# Nanobody substitutions against a Vibrio DUF6795 domain-containing protein

The target was a DUF6795 domain-containing protein from Vibrio.

Target sequence: MNKEDFYEYTPHISGKIFNHKNPIANQEIVFGINSEKVNKEIICKTDNNGSFSFNSIFVERDKETEVIFSEKRVSLYIITEYEGKRAILWNSTLSGFEVTDFERNNLGSLRCDLDSPITSFSFRNENANSAPIYVYSQCSLFGYFESEAIGE

Starting nanobody, numbered sequentially: QVQLQESGGGLVQAGGSLRLSCAASGQTSRLFAMGWFRQAPGKEREFVALINLVDGSTYYADSVQGRFTISRDNAETTVYLQMNSLKPEDTAVYYCAASFSLFALSPDEYDYWGQGTQVTVSS

Folding the sequences together gives this model.
């Protein structure tokens, strides 16, 4: 298949996890995608610096249905199990066909303190008439207009 | 795939109680929320309650706050809805739903649905 028949479904992901100031090495990180087109999990381990990464995922373009293509729901999660608790590095439900700027910028540079509370981050939708896009994370994100720690 | 199975519905008099159960099976380890919706004849599905499967926090529709309690089984992905002080207005088909999103109040935000269980509250 030609590369022109594919588009970037999820961006390159990279980040670092730590507890306070200490990198968390050799920690299993799970990246999950749930949508109509893609349902998979990818696992990696952090290195000695607590760093992790996942390659971009590309999806075959369906030129025949793009005209009638309804808004797609894509759930993403990046998680780890740390000290008996599930830590949330990223959880979002997005619609649309293309990786947005806030996705690319944040997912490419996650910095996550696993002692931080889960926070809801509100990003402006590129379509001014649409509701904000919410991302839930224990990482330091940027480019949001509002955030709120959730749960205790 | 995830399958949801409701149970515990039935006929009860006003002021009474029922406990609904929803057992999730299949690939349940990545579910972030489970909740209950209900649908009365001729009406749209409405949110009742949700529980966050990560930290156990709960959220309720105003119409059931203080009367209904959502909870979960620690050992399995089973969620319960304890319904106390039932009113005729609570009569509906109750649906269990599950989501890959931590906080979901709209039916559109739920990925899996059960078949529903009838709750009928008589005067």
């Amino acid at each position: 298949m030609n590369k022109e028949d594919f588009y970037e479904y999820t961006p390159h992901i990279s980040g670092k996890i730590f507890n306070h100031k200490n990198p968390i090495a050799n920690q299993e990180i799970v990246f999950g995608i749930n949508s109509e087109k893609v349902n998979k999990e990818i696992i990696c381990k952090t290195d000695n610096n607590g760093s992790f990464s996942f390659n971009s995922i590309f999806v075959e373009r369906d030129k025949e249905t793009e005209v009638i293509f309804s808004e797609k729901r894509v759930s993403l999660y990046i998680i780890t199990e740390y000290e008996g608790k599930r830590a949330i590095l990223w959880n979002s439900t997005l619609s649309g066909f293309e990786v947005t700027d806030f996705e690319r910028n944040n997912l490419g540079s996650l910095r996550c303190d696993l002692d931080s509370p889960i926070t809801s981050f509100s990003f402006r939708n590129e379509n001014a008439n649409s509701a904000p896009i919410y991302v839930y994370s224990q990482c330091s994100l940027f480019g949001y207009f509002e955030s709120e720690a959730i749960g205790e | 795939q995830v399958q949801l199975q409701e149970s515990g519905g039935g006929l009860v008099q006003a002021g009474g109680s029922l406990r609904l159960s929803c057992a999730a099976s299949g690939q349940t380890s990545r579910l972030f929320a489970m909740g209950w919706f209900r649908q009365a004849p001729g009406k749209e599905r409405e949110f009742v309650a949700l529980i966050n499967l990560v930290d156990g926090s709960t959220y309720y529709a105003d119409s059931v706050q203080g009367r209904f309690t959502i909870s979960r089984d620690n050992a399995e992905t089973t969620v319960y809805l304890q319904m106390n002080s039932l009113k005729p207005e609570d009569t509906a088909v109750y649906y269990c739903a599950a989501s890959f999103s931590l906080f979901a109040l709209s039916p559109d935000e739920y990925d899996y649905w059960g078949q529903g269980t009838q709750v009928t509250v008589s005067s």

All structures and outcomes were computed rather than measured, each effect coming from a comparison of predicted interfaces.

## 1. Phe32 to Leu

In the starting nanobody, Phe32 of CDR1 rested against target strand residues Tyr77, Ile79 and Ile88. The Leu candidate was a far better predicted binder and became the parent. Leu32 packed against target Asn91 instead. In CDR3, Ser101 gained a hydrogen bond to target Thr93 and Leu102 reached target Ile118, while nanobody Arg30 and Glu109 lost contacts with target Ile79 and Arg73, respectively. The smaller side chain may have let the loops settle more favorably.

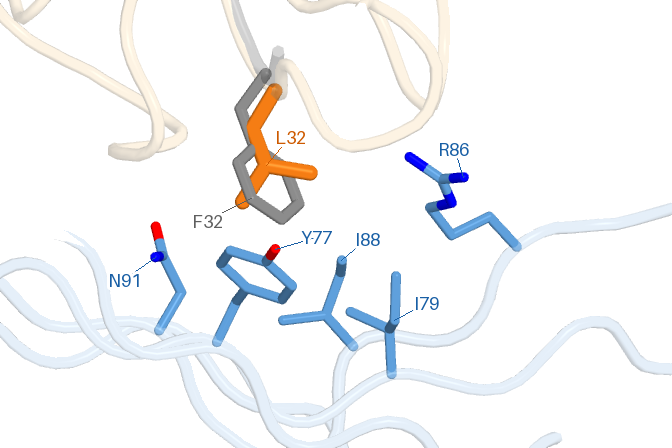
Phe32 to Leu, with the old side chain gray, the new one orange, and target residues including Tyr77, Ile88 and Asn91 blue. These views use one predicted model apiece and draw its polar contacts as dashes; the text counts only contacts that most of the models share.

## 2. Arg30 to Lys

CDR1 residue Arg30 formed a salt bridge with target Glu41, packed against Val30 and Tyr77, and lay near the like-charged Arg86. With Lys, the nanobody was expected to be a much weaker binder, so the parent was kept. Only the Tyr77 contact survived. Retaining the positive charge was apparently insufficient without a direct polar link to Glu41.

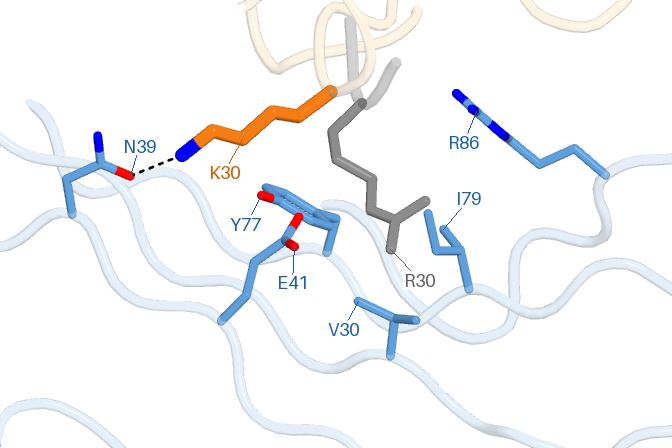
Arg30 to Lys, with target Val30, Glu41, Tyr77 and Arg86.

## 3. Leu102 to Phe

Leu102 in CDR3 touched target Ile118 and Tyr136, and its backbone hydrogen-bonded to Asn91. Phe gave a poorer predicted binder and was not retained. The ring preserved these contacts and added target Ile88 and Ile150, so the contacts alone did not explain the decline.

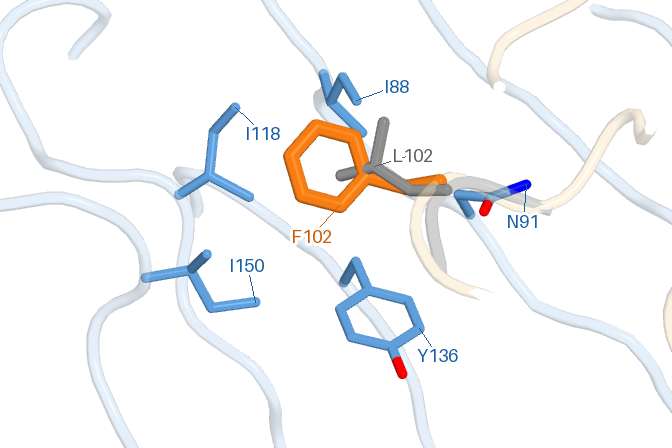
Leu102 to Phe, with target Ile88, Asn91, Ile118, Tyr136 and Ile150.

## 4. Val54 to Ile

Val54 in CDR2 lay against target Arg86 and Ile88. The Ile candidate, expected to be a stronger binder, became the parent. Its extra carbon probably filled this largely nonpolar patch better, extending contact to target Ala87 and Ile118. Nanobody Leu31 and Leu53 also gained backbone hydrogen bonds to Arg86, Leu32 reached Ile88, and Arg30 no longer sat close to Arg86.

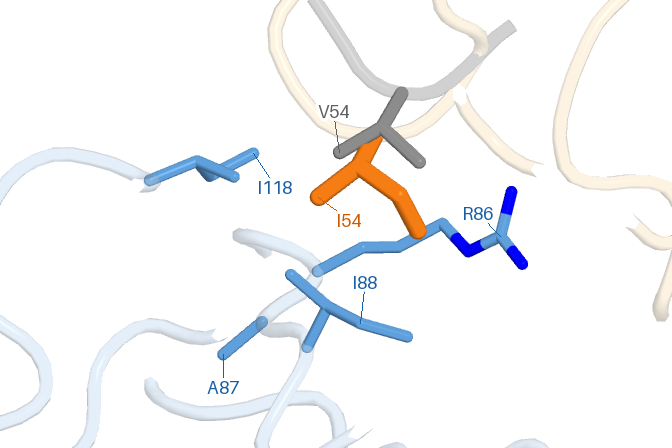
Val54 to Ile, with target Arg86, Ala87, Ile88 and Ile118.

## 5. Arg30 to Ser

Nanobody Arg30 still bridged to target Glu41 and packed against Val30 and Tyr77. Ser made a better predicted binder, and the substitution was carried forward. It hydrogen-bonded to Glu41 and kept the Tyr77 contact. A small hydroxyl group seemingly satisfied the carboxylate without the cost of ordering a long, flexible side chain.

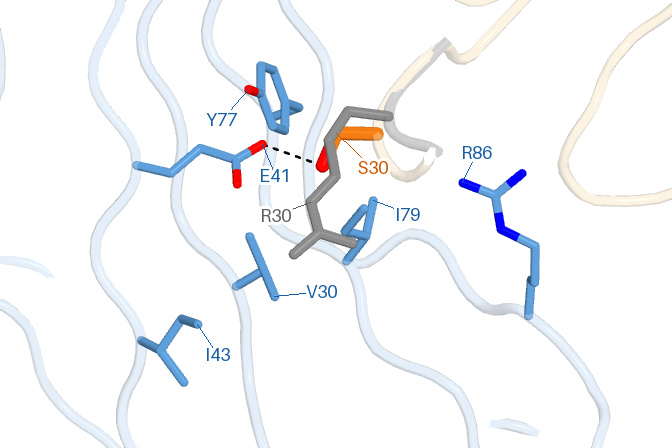
Arg30 to Ser, with target Val30, Glu41 and Tyr77.

## 6. Phe103 to Ile

Phe103 in CDR3 packed against target Tyr136. This candidate was expected to be a far weaker binder and was set aside. No reliable complex was predicted, leaving its contacts unknown; branched Ile may have been a poor replacement for a flat ring against tyrosine.

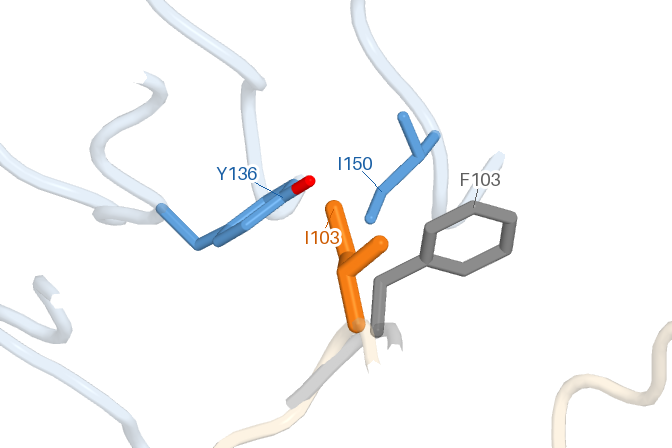
Phe103 to Ile, laid onto the parent's pose, with target Tyr136 and Ile150.

## 7. Ser101 to Asn

CDR3 residue Ser101 hydrogen-bonded to target Thr93. Asn left predicted binding essentially unchanged, and the parent stood. The Thr93 bond persisted, suggesting that an amide served as well as a hydroxyl.

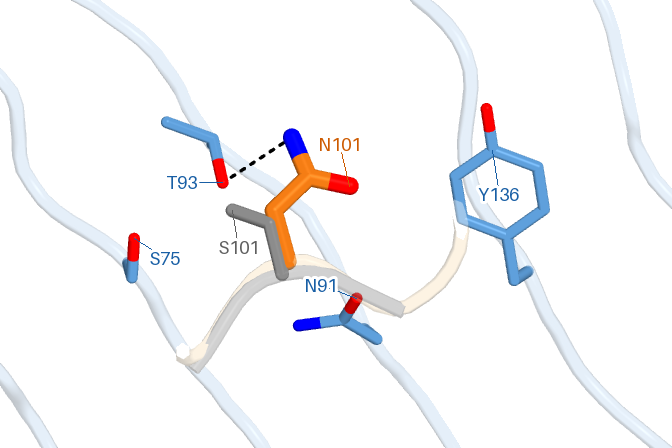
Ser101 to Asn, with target Ser75, Asn91 and Thr93.

## 8. Phe100 to Met

Phe100 in CDR3 contacted target Asn34 and Tyr77, with a backbone hydrogen bond to Asn91. A much poorer predicted binder resulted, and Phe was kept. The candidate could not be placed on the target with confidence. Although hydrophobic, flexible Met perhaps lacked the broad, rigid face needed against these strands.

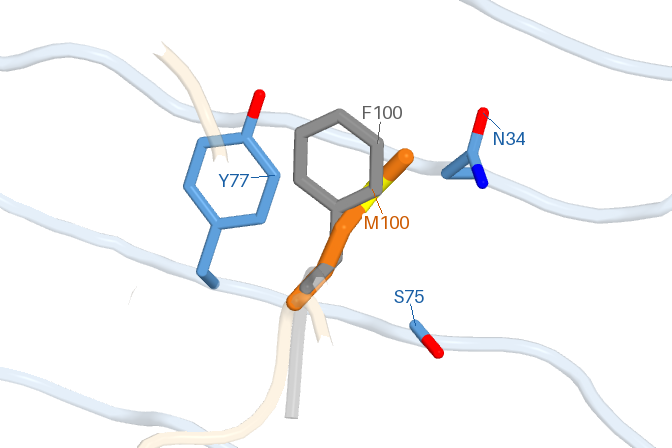
Phe100 to Met, with target Asn34, Ser75 and Tyr77.

## 9. Asp111 to Glu

Asp111 in CDR3 formed a salt bridge with target Arg73. The Glu candidate was a comparable predicted binder and did not replace the parent. The longer acid kept the bridge and reached target Asn34, apparently to little benefit.

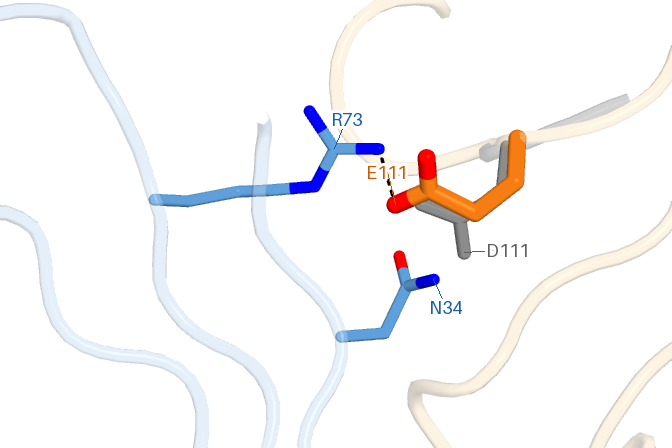
Asp111 to Glu, with target Asn34 and Arg73.

## 10. Glu109 to Trp

Glu109 in CDR3 only grazed target Arg73. With Trp, a much weaker binder was expected, and the candidate was dropped. Its binding mode was uncertain. The slight original contact did not explain so large an effect, though the bulky ring may have disturbed the loop.

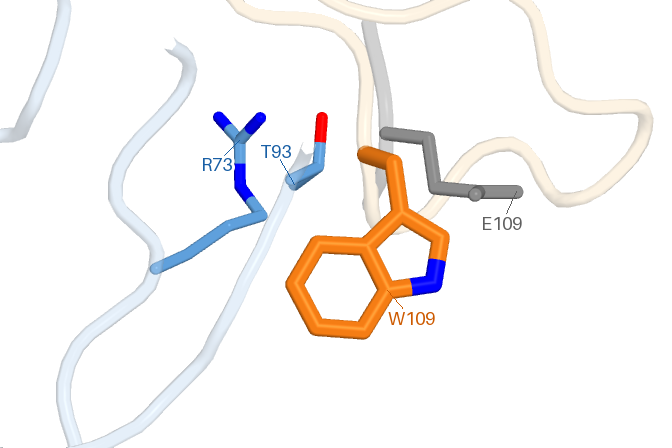
Glu109 to Trp, laid onto the parent's pose, with target Arg73 and Thr93.

## 11. Ser57 to Glu

CDR2 residue Ser57 made marginal contact with Ile150 in a target loop. Predicted binding was about the same with Glu, so Ser remained. Glu57 merely brushed target Ile150, Gly151 and Glu152, consistent with a peripheral position.

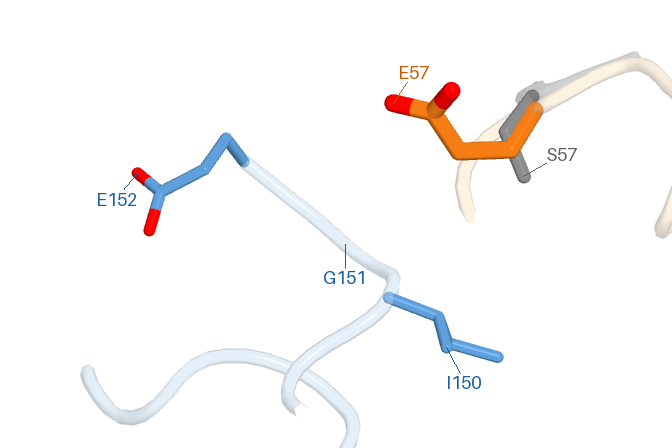
Ser57 to Glu, with target Ile150, Gly151 and Glu152.

## 12. Asp108 to Val

Asp108 in CDR3 made a backbone hydrogen bond with target Arg73. The candidate was expected to bind about as well as the parent, which was retained. Val108 scarcely contacted Arg73, and nanobody framework residue Arg72 was no longer near the like-charged target Arg86. These changes were either minor or offsetting.

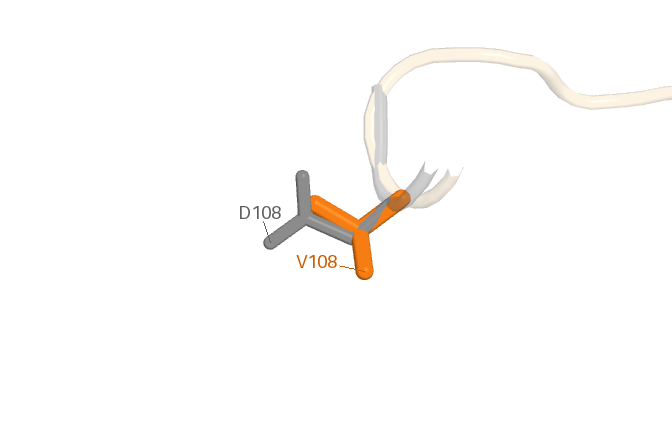
Asp108 to Val, with no target residue close enough to be drawn.

## 13. Ser101 to Met

The parent's Ser101 was hydrogen-bonded to target Thr93. Met yielded neither a better nor a poorer predicted binder and was not adopted. It exchanged that bond for packing against target Ser75, Asn91, Ser92 and Thr93. Together with the Asn result, this suggested a tolerant position.

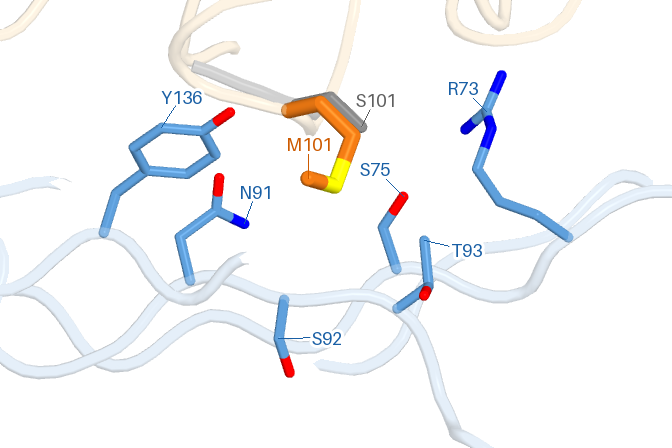
Ser101 to Met, with target Ser75, Asn91, Ser92 and Thr93.

## 14. Asp111 to Gly

Nanobody Asp111 was paired with target Arg73. Removing its side chain made little difference to predicted binding, and the parent stayed. The salt bridge disappeared, as did the contacts of nanobody Asp55 with target Ile118 and Asp108 with Arg73. New hydrogen bonds from nanobody Gln27, Ser101 and Tyr112 to target Asn39, Ser75 and Asn34, respectively, may have compensated.

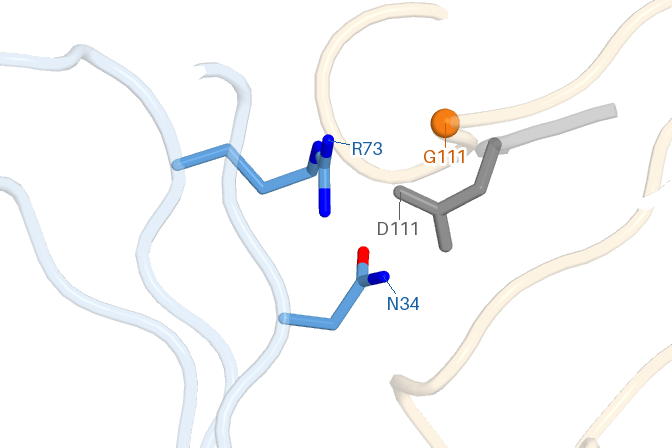
Asp111 to Gly, with target Asn34 and Arg73.

## 15. Ser30 to Asp

Ser30 in CDR1 hydrogen-bonded to target Glu41 and touched Tyr77. Asp produced a far poorer predicted binder and was discarded. The nanobody adopted a different pose, with the Asp30 backbone bonded to target Asn34. Repulsion from the Glu41 carboxylate plausibly disfavored the original arrangement.

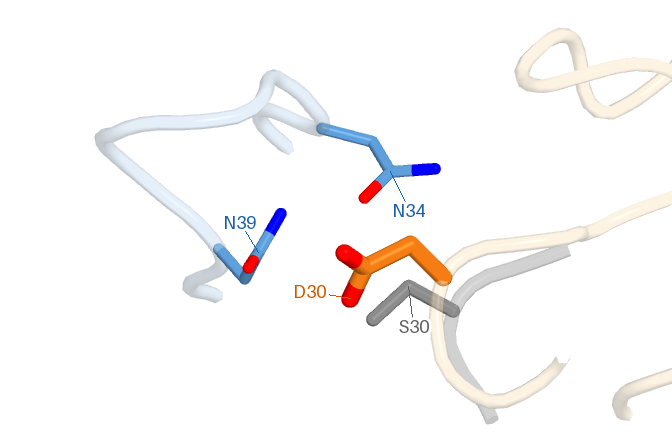
Ser30 to Asp, with the parent laid onto the new pose, near target Asn34 and Asn39.

## 16. Leu31 to Tyr

Leu31 in CDR1 bonded to target Arg86 through its backbone. The Tyr candidate was a similar predicted binder and was not carried forward. Both position 31 and nanobody Ser29 lost their backbone bonds to Arg86, while Leu32 gained packing against target Tyr77, possibly balancing the loss.

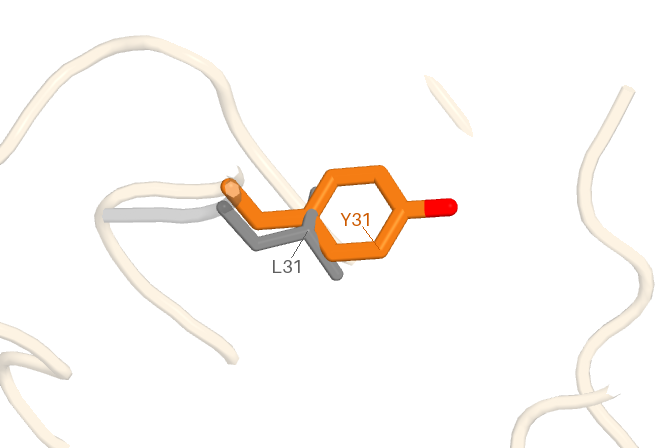
Leu31 to Tyr, with no target residue near enough to be shown.

## 17. Ser30 to Met

The parent's Ser30 linked to target Glu41 and lay against Tyr77. Met was expected to give a much weaker binder, and Ser was kept. Met30 touched both residues but made no hydrogen bond. Nanobody Leu32 shifted from target Ile88 to Tyr77, Phe100 lost Tyr77, and Asp108 lost its bond to Arg73. As with Lys and Asp, the missing polar link to Glu41 probably contributed.

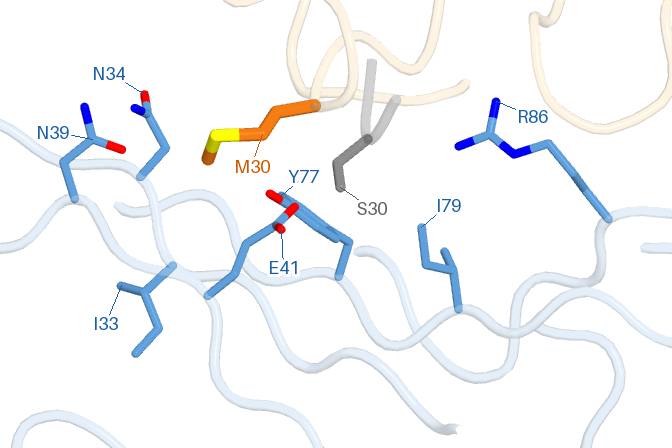
Ser30 to Met, with target Glu41, Tyr77, Ile79 and Arg86.

## Final design and target preferences

Candidate 5 was the best overall, combining Phe32 to Leu, Val54 to Ile and Arg30 to Ser. It was a far better predicted binder than the starting nanobody, with a confidently modelled interface.

Final sequence: QVQLQESGGGLVQAGGSLRLSCAASGQTSSLLAMGWFRQAPGKEREFVALINLIDGSTYYADSVQGRFTISRDNAETTVYLQMNSLKPEDTAVYYCAASFSLFALSPDEYDYWGQGTQVTVSS

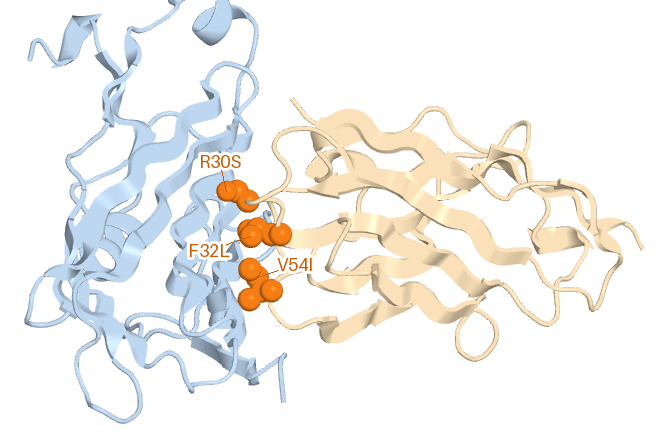
The final complex, with the target pale blue, the nanobody pale orange and the substituted side chains as orange spheres.

The predictions favored a nanobody that covered the target's strands with closely fitting hydrophobic side chains: Leu32 against target Ile88 and Asn91, Ile54 against Arg86 through Ile88 and Ile118, and Leu102 against Ile118 and Tyr136. Aromatic rings were preferred at nanobody positions 100, facing target Asn34 and Tyr77, and 103, facing Tyr136. Position 30 did best with a small hydrogen-bond donor for target Glu41. Backbone bonds from CDR1 and CDR2 to target Arg86, and from CDR3 to Asn91, completed the interface.

Nanobody positions 31, 57, 101, 108 and 111 tolerated the substitutions tried, and the salt bridge to target Arg73 appeared dispensable. The predictions argued against Lys, Asp or Met at position 30, Phe at 32 or 102, Trp at 109, and replacing the rings at 100 and 103 with Met and Ile, respectively.